User: The target is an ABM domain-containing protein: MLIVAGHLTVAATQREAYLAGCERVVEQARRMPGCLDFAISADRVDPQRINVFERWRSRTELEAFRGDGPDDAASGALLGAAVAEYDVAAERSLTGADLE
The starting nanobody is: QVQLQESGGGLVQPGSSLRLSCAASGFTLDSYAMHWVRQAPGKGPEWVSIIIIELYYINYATSVKGRFSISRDNPSKTLYLQMNSLRPEDSAVYYCARSSLNVDNLYNLDNLDYRGQGTQVTVSS

Modelled complex:
């Protein structure tokens, strides 16, 4: 199990357009059998910040999505990015069946 | 060893299409920002396009937007630039290049750590 998480920075005036450009990618990712969670979201406090969260069953399934990912992509100036992959060593459900 | 090798340039007429390829070795495309940059004779380098695979991000210079398309094939470690509706002002040496994802300014050409030898594109009537 992998988590990909962090944030992107864009111009505040371009954030809505950037997120609209991500919509198809989010829809396609969520249809993948190995995609457990996928979100690209506006930060409620910082108007330049976009939060990224992905959870994948396996690296193989993540890499298949990236290799066959959509031709469409977000546009607008990307001013910065701080996103990392995390190998999940252990998992403990706080709400019960939500992780299933 | 990191290497980038461009190919697919040539002499074409205005309105033609070309597809440039960039073979990468010594790294995975996923881990970097990948760029196309061009340089016309007597001019400074001009940024053309960027792709960041892991962020699902693509962008283009205003002068090529709608005519050029960047893409990749991760298994073959190959970056592409499809150039449609070519104009005489598109004539240049085209380079593929990479940069780190952790740069403060992704569009600053000084942040490119590797580039290839380039491929010549000449558009003339």
């Amino acid at each position: 199990m992998l988590i990909v998480a962090g944030h992107l920075t864009v111009a505040a005036t371009q954030r809505e357009a950037y997120l609209a450009g991500c919509e198809r990618v989010v829809e396609q990712a969520r249809r993948m059998p190995g995609c457990l969670d996928f979100a690209i979201s506006a930060d409620r406090v910082d108007p330049q910040r976009i939060n990224v969260f992905e959870r994948w069953r396996s690296r193989t399934e993540l890499e298949a999505f990236r290799g066959d990912g959509p031709d469409d992509a977000a546009s607008g100036a990307l001013l910065g990015a701080a996103v990392a992959e995390y190998d999940v060593a252990a998992e403990r459900s706080l709400t019960g069946a939500d992780l299933e | 060893q990191v290497q980038l090798q461009e190919s697919g340039g040539g002499l074409v007429q205005p309105g033609s299409s070309l597809r440039l390829s960039c073979a990468a070795s010594g790294f995975t495309l996923d881990s970097y920002a990948m760029h196309w940059v061009r340089q016309a004779p007597g001019k400074g380098p001009e940024w053309v396009s960027i792709i960041i695979i892991e962020l699902y991000y693509i962008n283009y210079a205003t002068s090529v937007k709608g005519r050029f398309s960047i893409s990749r094939d991760n298994p073959s470690k190959t970056l592409y630039l499809q150039m449609n509706s070519l104009r005489p002002e598109d004539s240049a040496v085209y380079y593929c290049a990479r940069s780190s994802l952790n740069v403060d300014n992704l569009y600053n050409l000084d942040n490119l750590d590797y580039r290839g030898q380039g491929t010549q594109v000449t558009v003339s009537s």

Expert: All structures and binding effects discussed here are computed, not measured.

User: Numbering each chain sequentially, what does the nanobody mutation pair I53G/Y107R do?

Expert: I53 in CDR2 rests against target R66, while Y107 in CDR3 grazes target G76, A77 and L78. The pair is predicted to be deleterious, so the start remains the baseline. No reliable pose emerges, and the two effects cannot be separated.

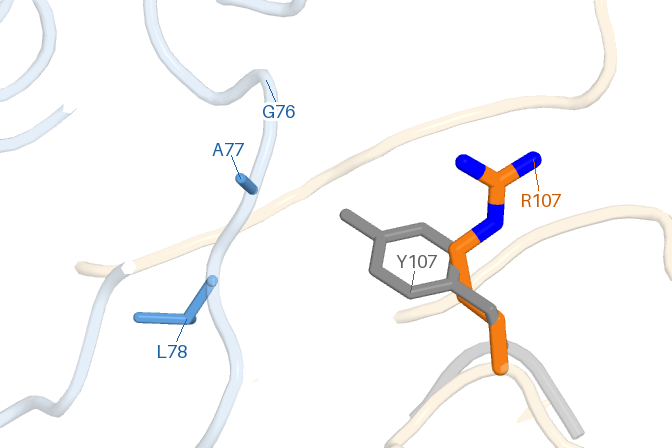
Y107R beside target G76, A77 and L78, with the old side chain gray, the new one orange and target residues blue. Here and below, any dashes link polar atoms that lie close in one sampled model; some don't hold up in repeat predictions, and the text doesn't count them.

User: What about Y56V?

Expert: Y56 in CDR2 sits against target V25, F38 and F65 and shares a backbone hydrogen bond with target A74. With valine, the modelled interaction gets weaker. The pose is uncertain, but valine is probably too short to reach this hydrophobic cluster.

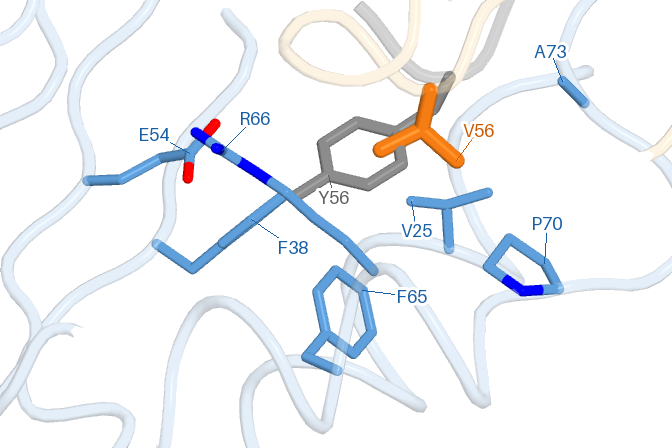
Y56V near target V25, F38 and F65.

User: And L55S?

Expert: L55 in CDR2 contacts L8 and V83 on the target's strands. The variant is a poorer predicted binder. It has no dependable pose, though a small polar serine would plausibly leave those nonpolar side chains uncovered.

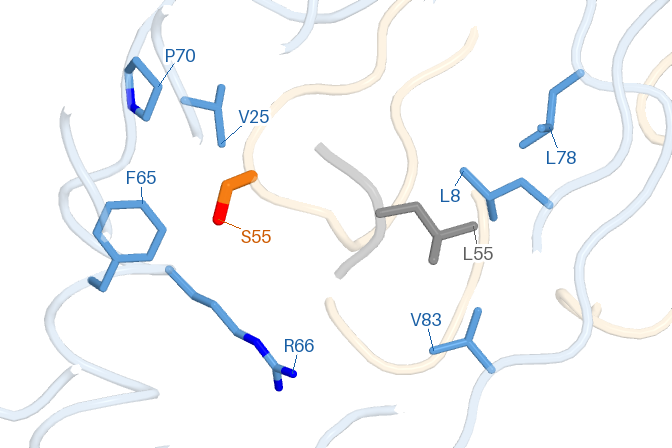
L55S laid onto the baseline pose, near target L8 and V83.

User: How does E54Q fare?

Expert: Binder E54 in CDR2 forms a salt bridge with target R66 but also lies near the negative target E85. The mutation is computed to be favorable and enters the baseline. Q54 only brushes target E54 and R66, while binder D30 now pairs with R66. Relief of charge repulsion may help, but backbone bonds to target A74 also disappear, so the contacts give no simple explanation.

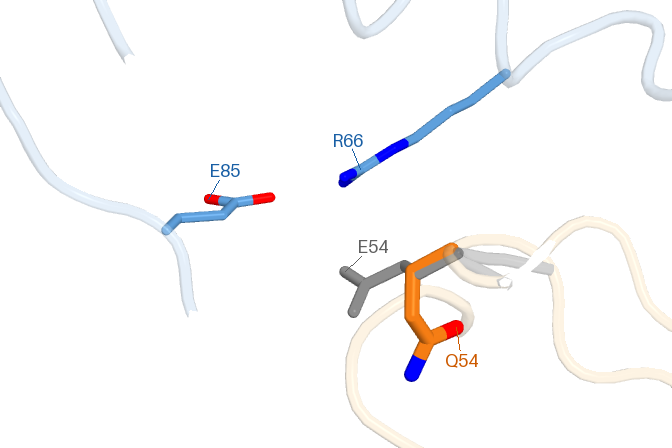
E54Q with target R66 and E85.

User: What happens with D30W/D104F?

Expert: D30 in CDR1 makes that salt bridge to target R66, and D104 in CDR3 skims target L79. The pair is computed to be unfavorable. W30 finds no lasting partner, and F104 hardly reaches target T9 and L79. The variant may be giving up a charge pair without gaining useful packing.

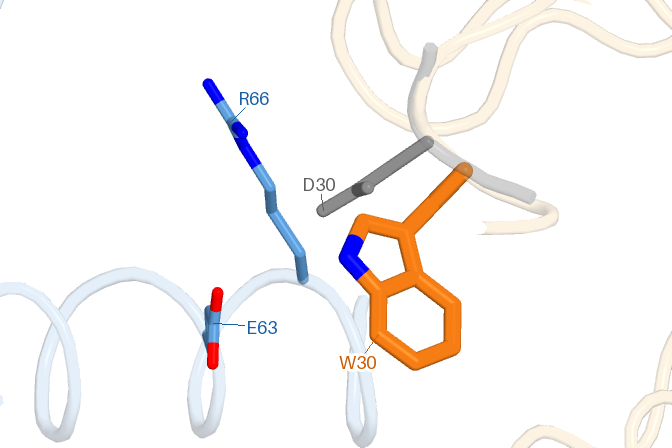
D30W near target E63 and R66.

User: And D30R/Y56H?

Expert: Binder D30 pairs with target R66. Binder Y56 now contacts target V25, F38, F65 and P70 and hydrogen-bonds to target E54. The modelled interaction gets much weaker, with no trustworthy pose. Arginine could repel target R66, and histidine could fill the hydrophobic site poorly.

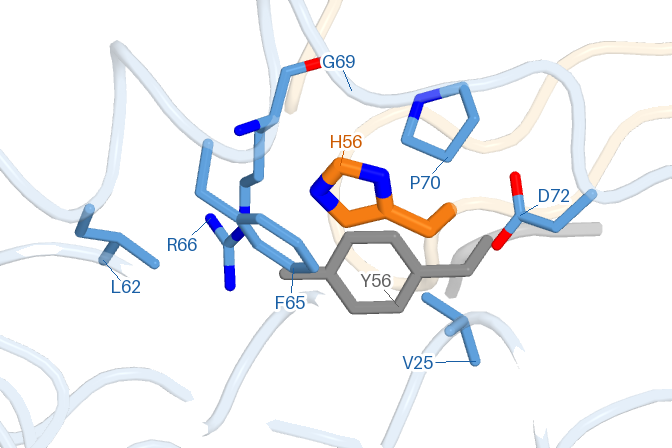
Y56H near target V25, F65 and P70.

User: What does Y56W/N102P do?

Expert: It enlarges that same tyrosine and replaces N102 in CDR3, which lightly touches target A81. This is predicted to be strongly deleterious. The binder cannot be placed reliably; tryptophan may crowd the site, or proline may distort CDR3.

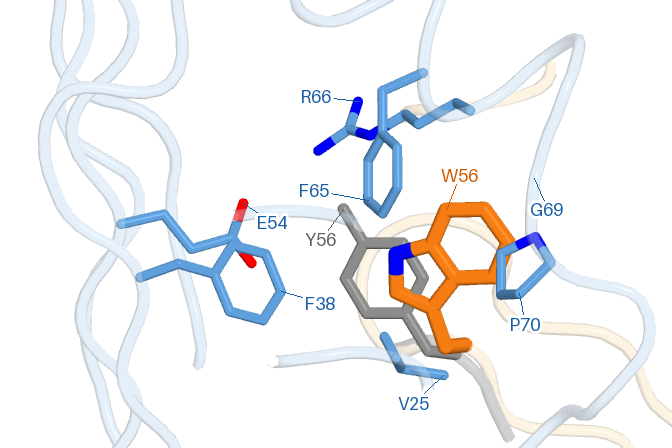
Y56W among target V25, F38, E54 and F65.

User: How about D30E/Y57W?

Expert: Binder D30 bridges to target R66. Y57 in CDR2 lies against target Y18, A74 and L78 and hydrogen-bonds to the target backbone at G76 and L78. The result is a far poorer predicted binder with no settled pose. Glutamate keeps the charge and tryptophan stays aromatic, so altered shape or hydrogen bonding may be responsible.

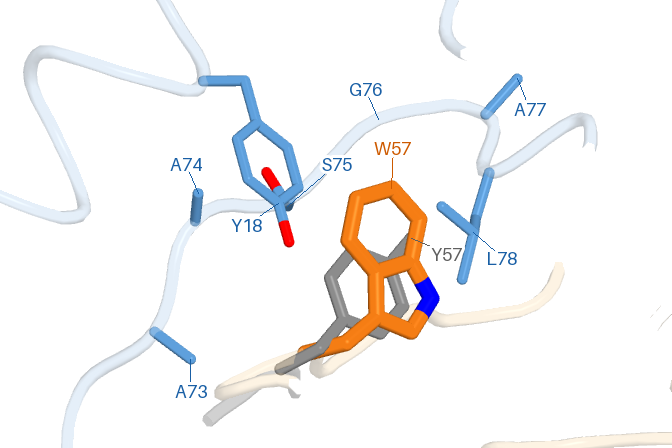
Y57W near target Y18, G76 and L78.

User: And I52H/Y57W?

Expert: The same tyrosine changes along with I52 in CDR2, which just reaches target L78. The combination is computed to be highly unfavorable. No convincing pose results, perhaps because two bulkier residues are hard to fit around target L78.

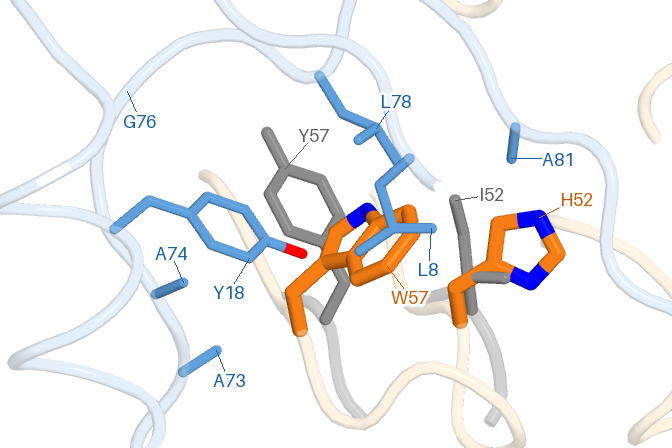
I52H/Y57W laid onto the baseline pose, near target Y18 and L78.

User: What about L55R/Y57F?

Expert: Binder L55 covers target L8 and V83, and binder Y57 bonds to the backbone of target G76 and L78. The modelled interaction becomes far weaker. R55 gains a salt bridge with target E54 but leaves target V83, while F57 keeps the ring's packing without the hydrogen bonds. The new charge pair apparently cannot offset the lost hydroxyl and nonpolar contact.

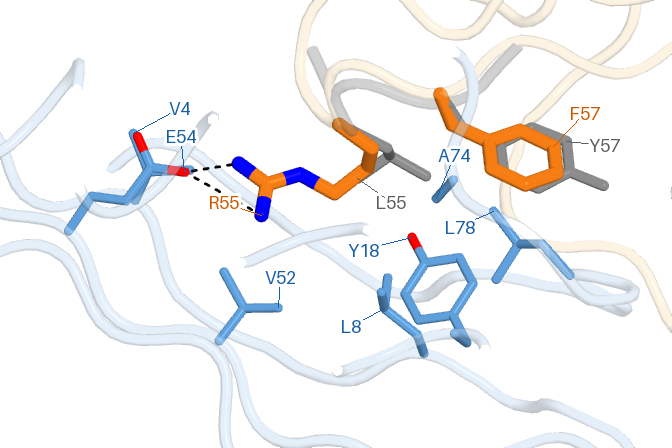
L55R/Y57F with target L8, Y18, E54 and L78.

User: What does V103A/L106F do?

Expert: Both sit in CDR3, where V103 has no consistent target contact and L106 touches target L78. The pair is predicted to be beneficial and joins E54Q in the baseline. F106 spreads over target L78, L79, G80 and A81. Backbone hydrogen bonds now link binder A103 to target A81 and binder F106 to target L79, although binder D30 loses its salt bridge. CDR3 seems to settle along the target strand, but neither mutation can be credited alone.

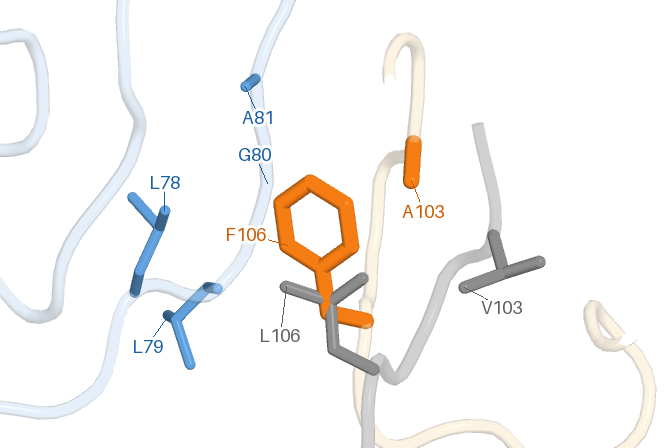
V103A/L106F along target L78, L79, G80 and A81.

User: And L55W/A103L?

Expert: Binder L55 meets target L8 and V83, and binder A103 has its backbone bond to target A81. This variant is a much poorer predicted binder. Its placement is unresolved, but either larger side chain might obstruct a close fit against the strands.

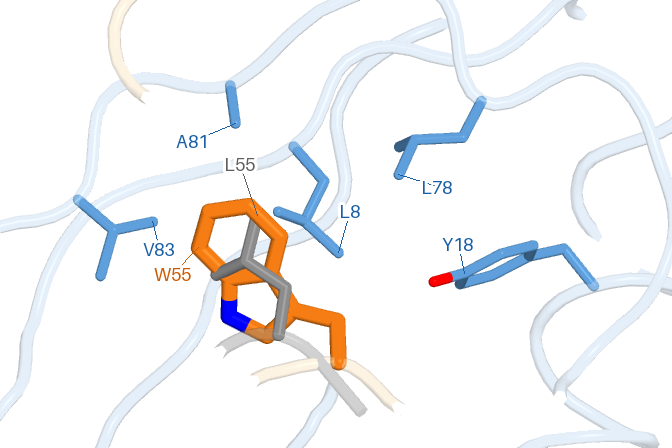
L55W near target L8, A81 and V83.

User: What about Y57W alone?

Expert: Binder Y57 here contacts target Y18, A74, A77 and L78, bonding to the L78 backbone. The mutation is predicted to be deleterious. W57 retains only packing against target L78, suggesting that a bigger ring cannot reproduce tyrosine's fit and hydrogen bonding.

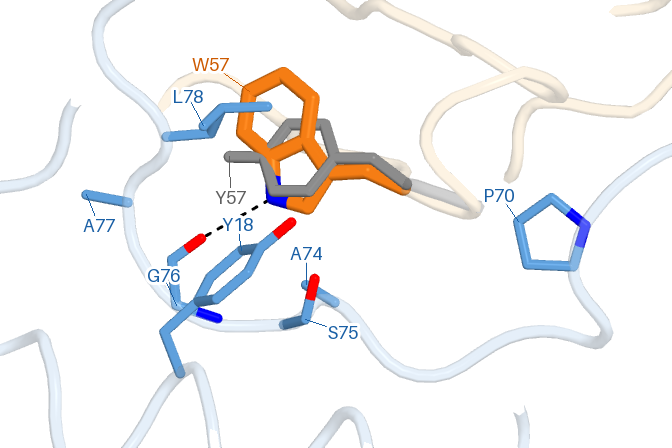
Y57W beside target Y18, A74, A77 and L78.

User: How does Q54E/L101I fare?

Expert: Binder Q54 leans on target R66, and L101 in CDR3 grazes target A81. The modelled interaction gets stronger, and this becomes the baseline. The restored E54 and the new I101 make much the same contacts as before. Elsewhere, binder I53 gains target R66 and D68, and binder D30 is no longer near the like-charged target E63. The benefit may be indirect, and it cannot be assigned to either mutation.

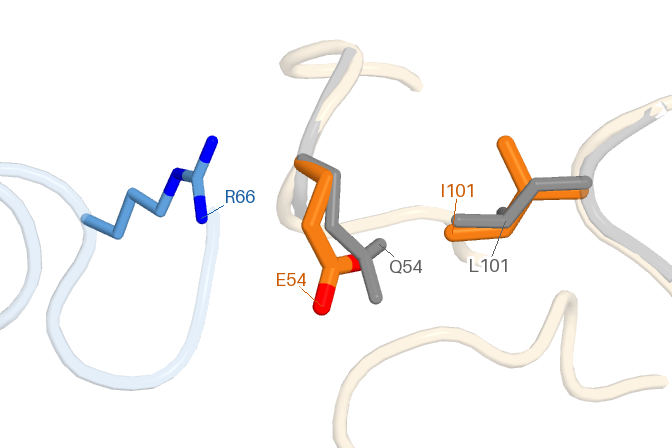
Q54E/L101I with target R66.

User: What happens with Y56D/Y57V?

Expert: Binder Y56 touches target V25, F38, E54, F65 and R66, binder Y57 touches target Y18 and L78, and both make hydrogen bonds. Replacing them is computed to be very unfavorable. No credible pose remains, probably because both rings are gone and a charge faces a largely hydrophobic site.

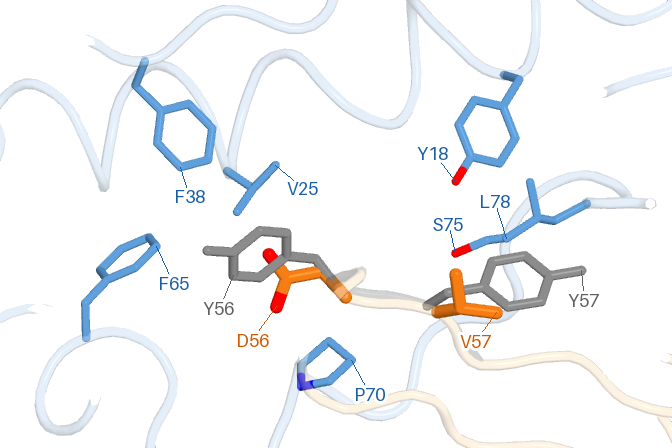
Y56D/Y57V laid onto the baseline pose, near target Y18, F38, F65 and L78.

User: And Y57K?

Expert: Binder Y57 rests on target Y18 and L78 and bonds to the backbone of target G76 and L78. Lysine makes a far poorer predicted binder. It keeps both packing partners and the G76 bond, but loses the L78 bond. A flexible charged chain seems a poor substitute for a rigid ring tipped with a hydroxyl.

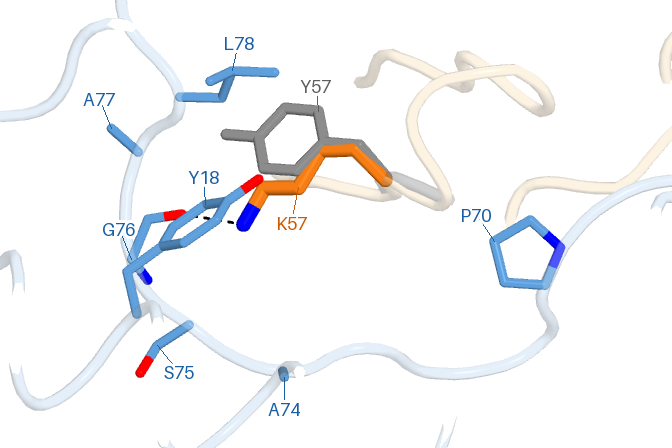
Y57K near target Y18, G76 and L78.

User: What does I58T/F106L do?

Expert: I58 in CDR2 contacts target P70, and binder F106 spans target L78 through A81. The pair is predicted to be strongly deleterious. T58 touches target A73 and gains a backbone bond with target A74, while L106 keeps only target L78 and loses the bond to L79. Reduced strand coverage is a plausible cause, though T58 may contribute.

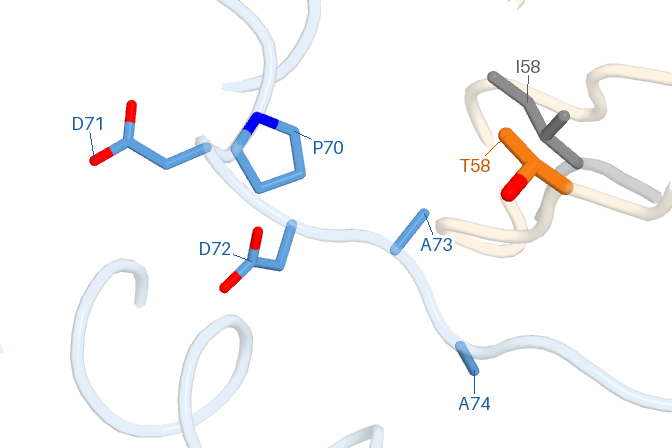
I58T near target P70, A73 and A74.

User: How about D104H/F106Q?

Expert: Binder D104 brushes target L79 and G80, on the stretch that binder F106 covers. The modelled interaction weakens sharply. The pose shifts, and both new residues merely skim target L79. Losing the phenyl ring may loosen CDR3, although its effect is not isolated.

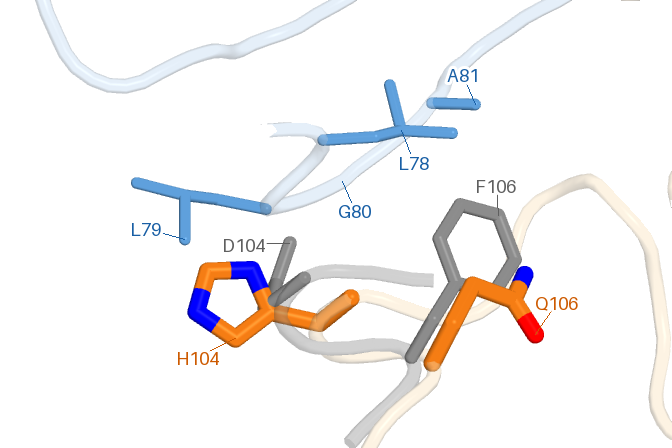
D104H/F106Q beside target L78, L79, G80 and A81.

User: Which design is best overall?

Expert: The start with L101I/V103A/F106 in CDR3, written in full as L101I/V103A/L106F, is a far better predicted binder than the original and has a confidently modelled interface. Its sequence is: QVQLQESGGGLVQPGSSLRLSCAASGFTLDSYAMHWVRQAPGKGPEWVSIIIIELYYINYATSVKGRFSISRDNPSKTLYLQMNSLRPEDSAVYYCARSSINADNFYNLDNLDYRGQGTQVTVSS

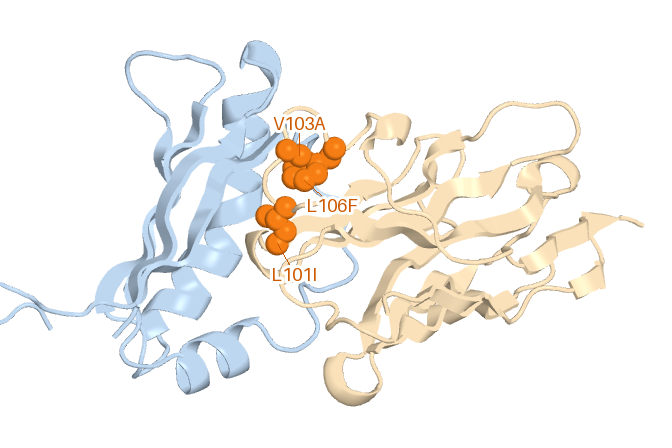
The final complex, with the target pale blue, the binder pale orange and side chains differing from the start as orange spheres.

User: What does this target want from a binder?

Expert: The predictions favor a CDR2 core of three residues. Binder L55 supplies a medium-sized nonpolar side chain for target L8 and V83. Binder Y56 sets a ring against target V25, F38 and F65 while hydrogen-bonding to target E54. Binder Y57 combines packing against target Y18 and L78 with hydrogen bonds to the target's loop backbone. Nearby, binder I53 and E54 contact target R66, though the choice between glutamate and glutamine at binder position 54 remains unsettled.

In CDR3, the predictions favor a small A103 together with an aromatic F106, which pair with the target backbone at A81 and L79. They disfavor serine at binder position 55, valine at 56, and tryptophan or lysine at 57. Combinations that put charge or bulk at 55, replace either tyrosine, or remove the ring at 106 are also computed to be unfavorable, even when they add a salt bridge or hydrogen bond.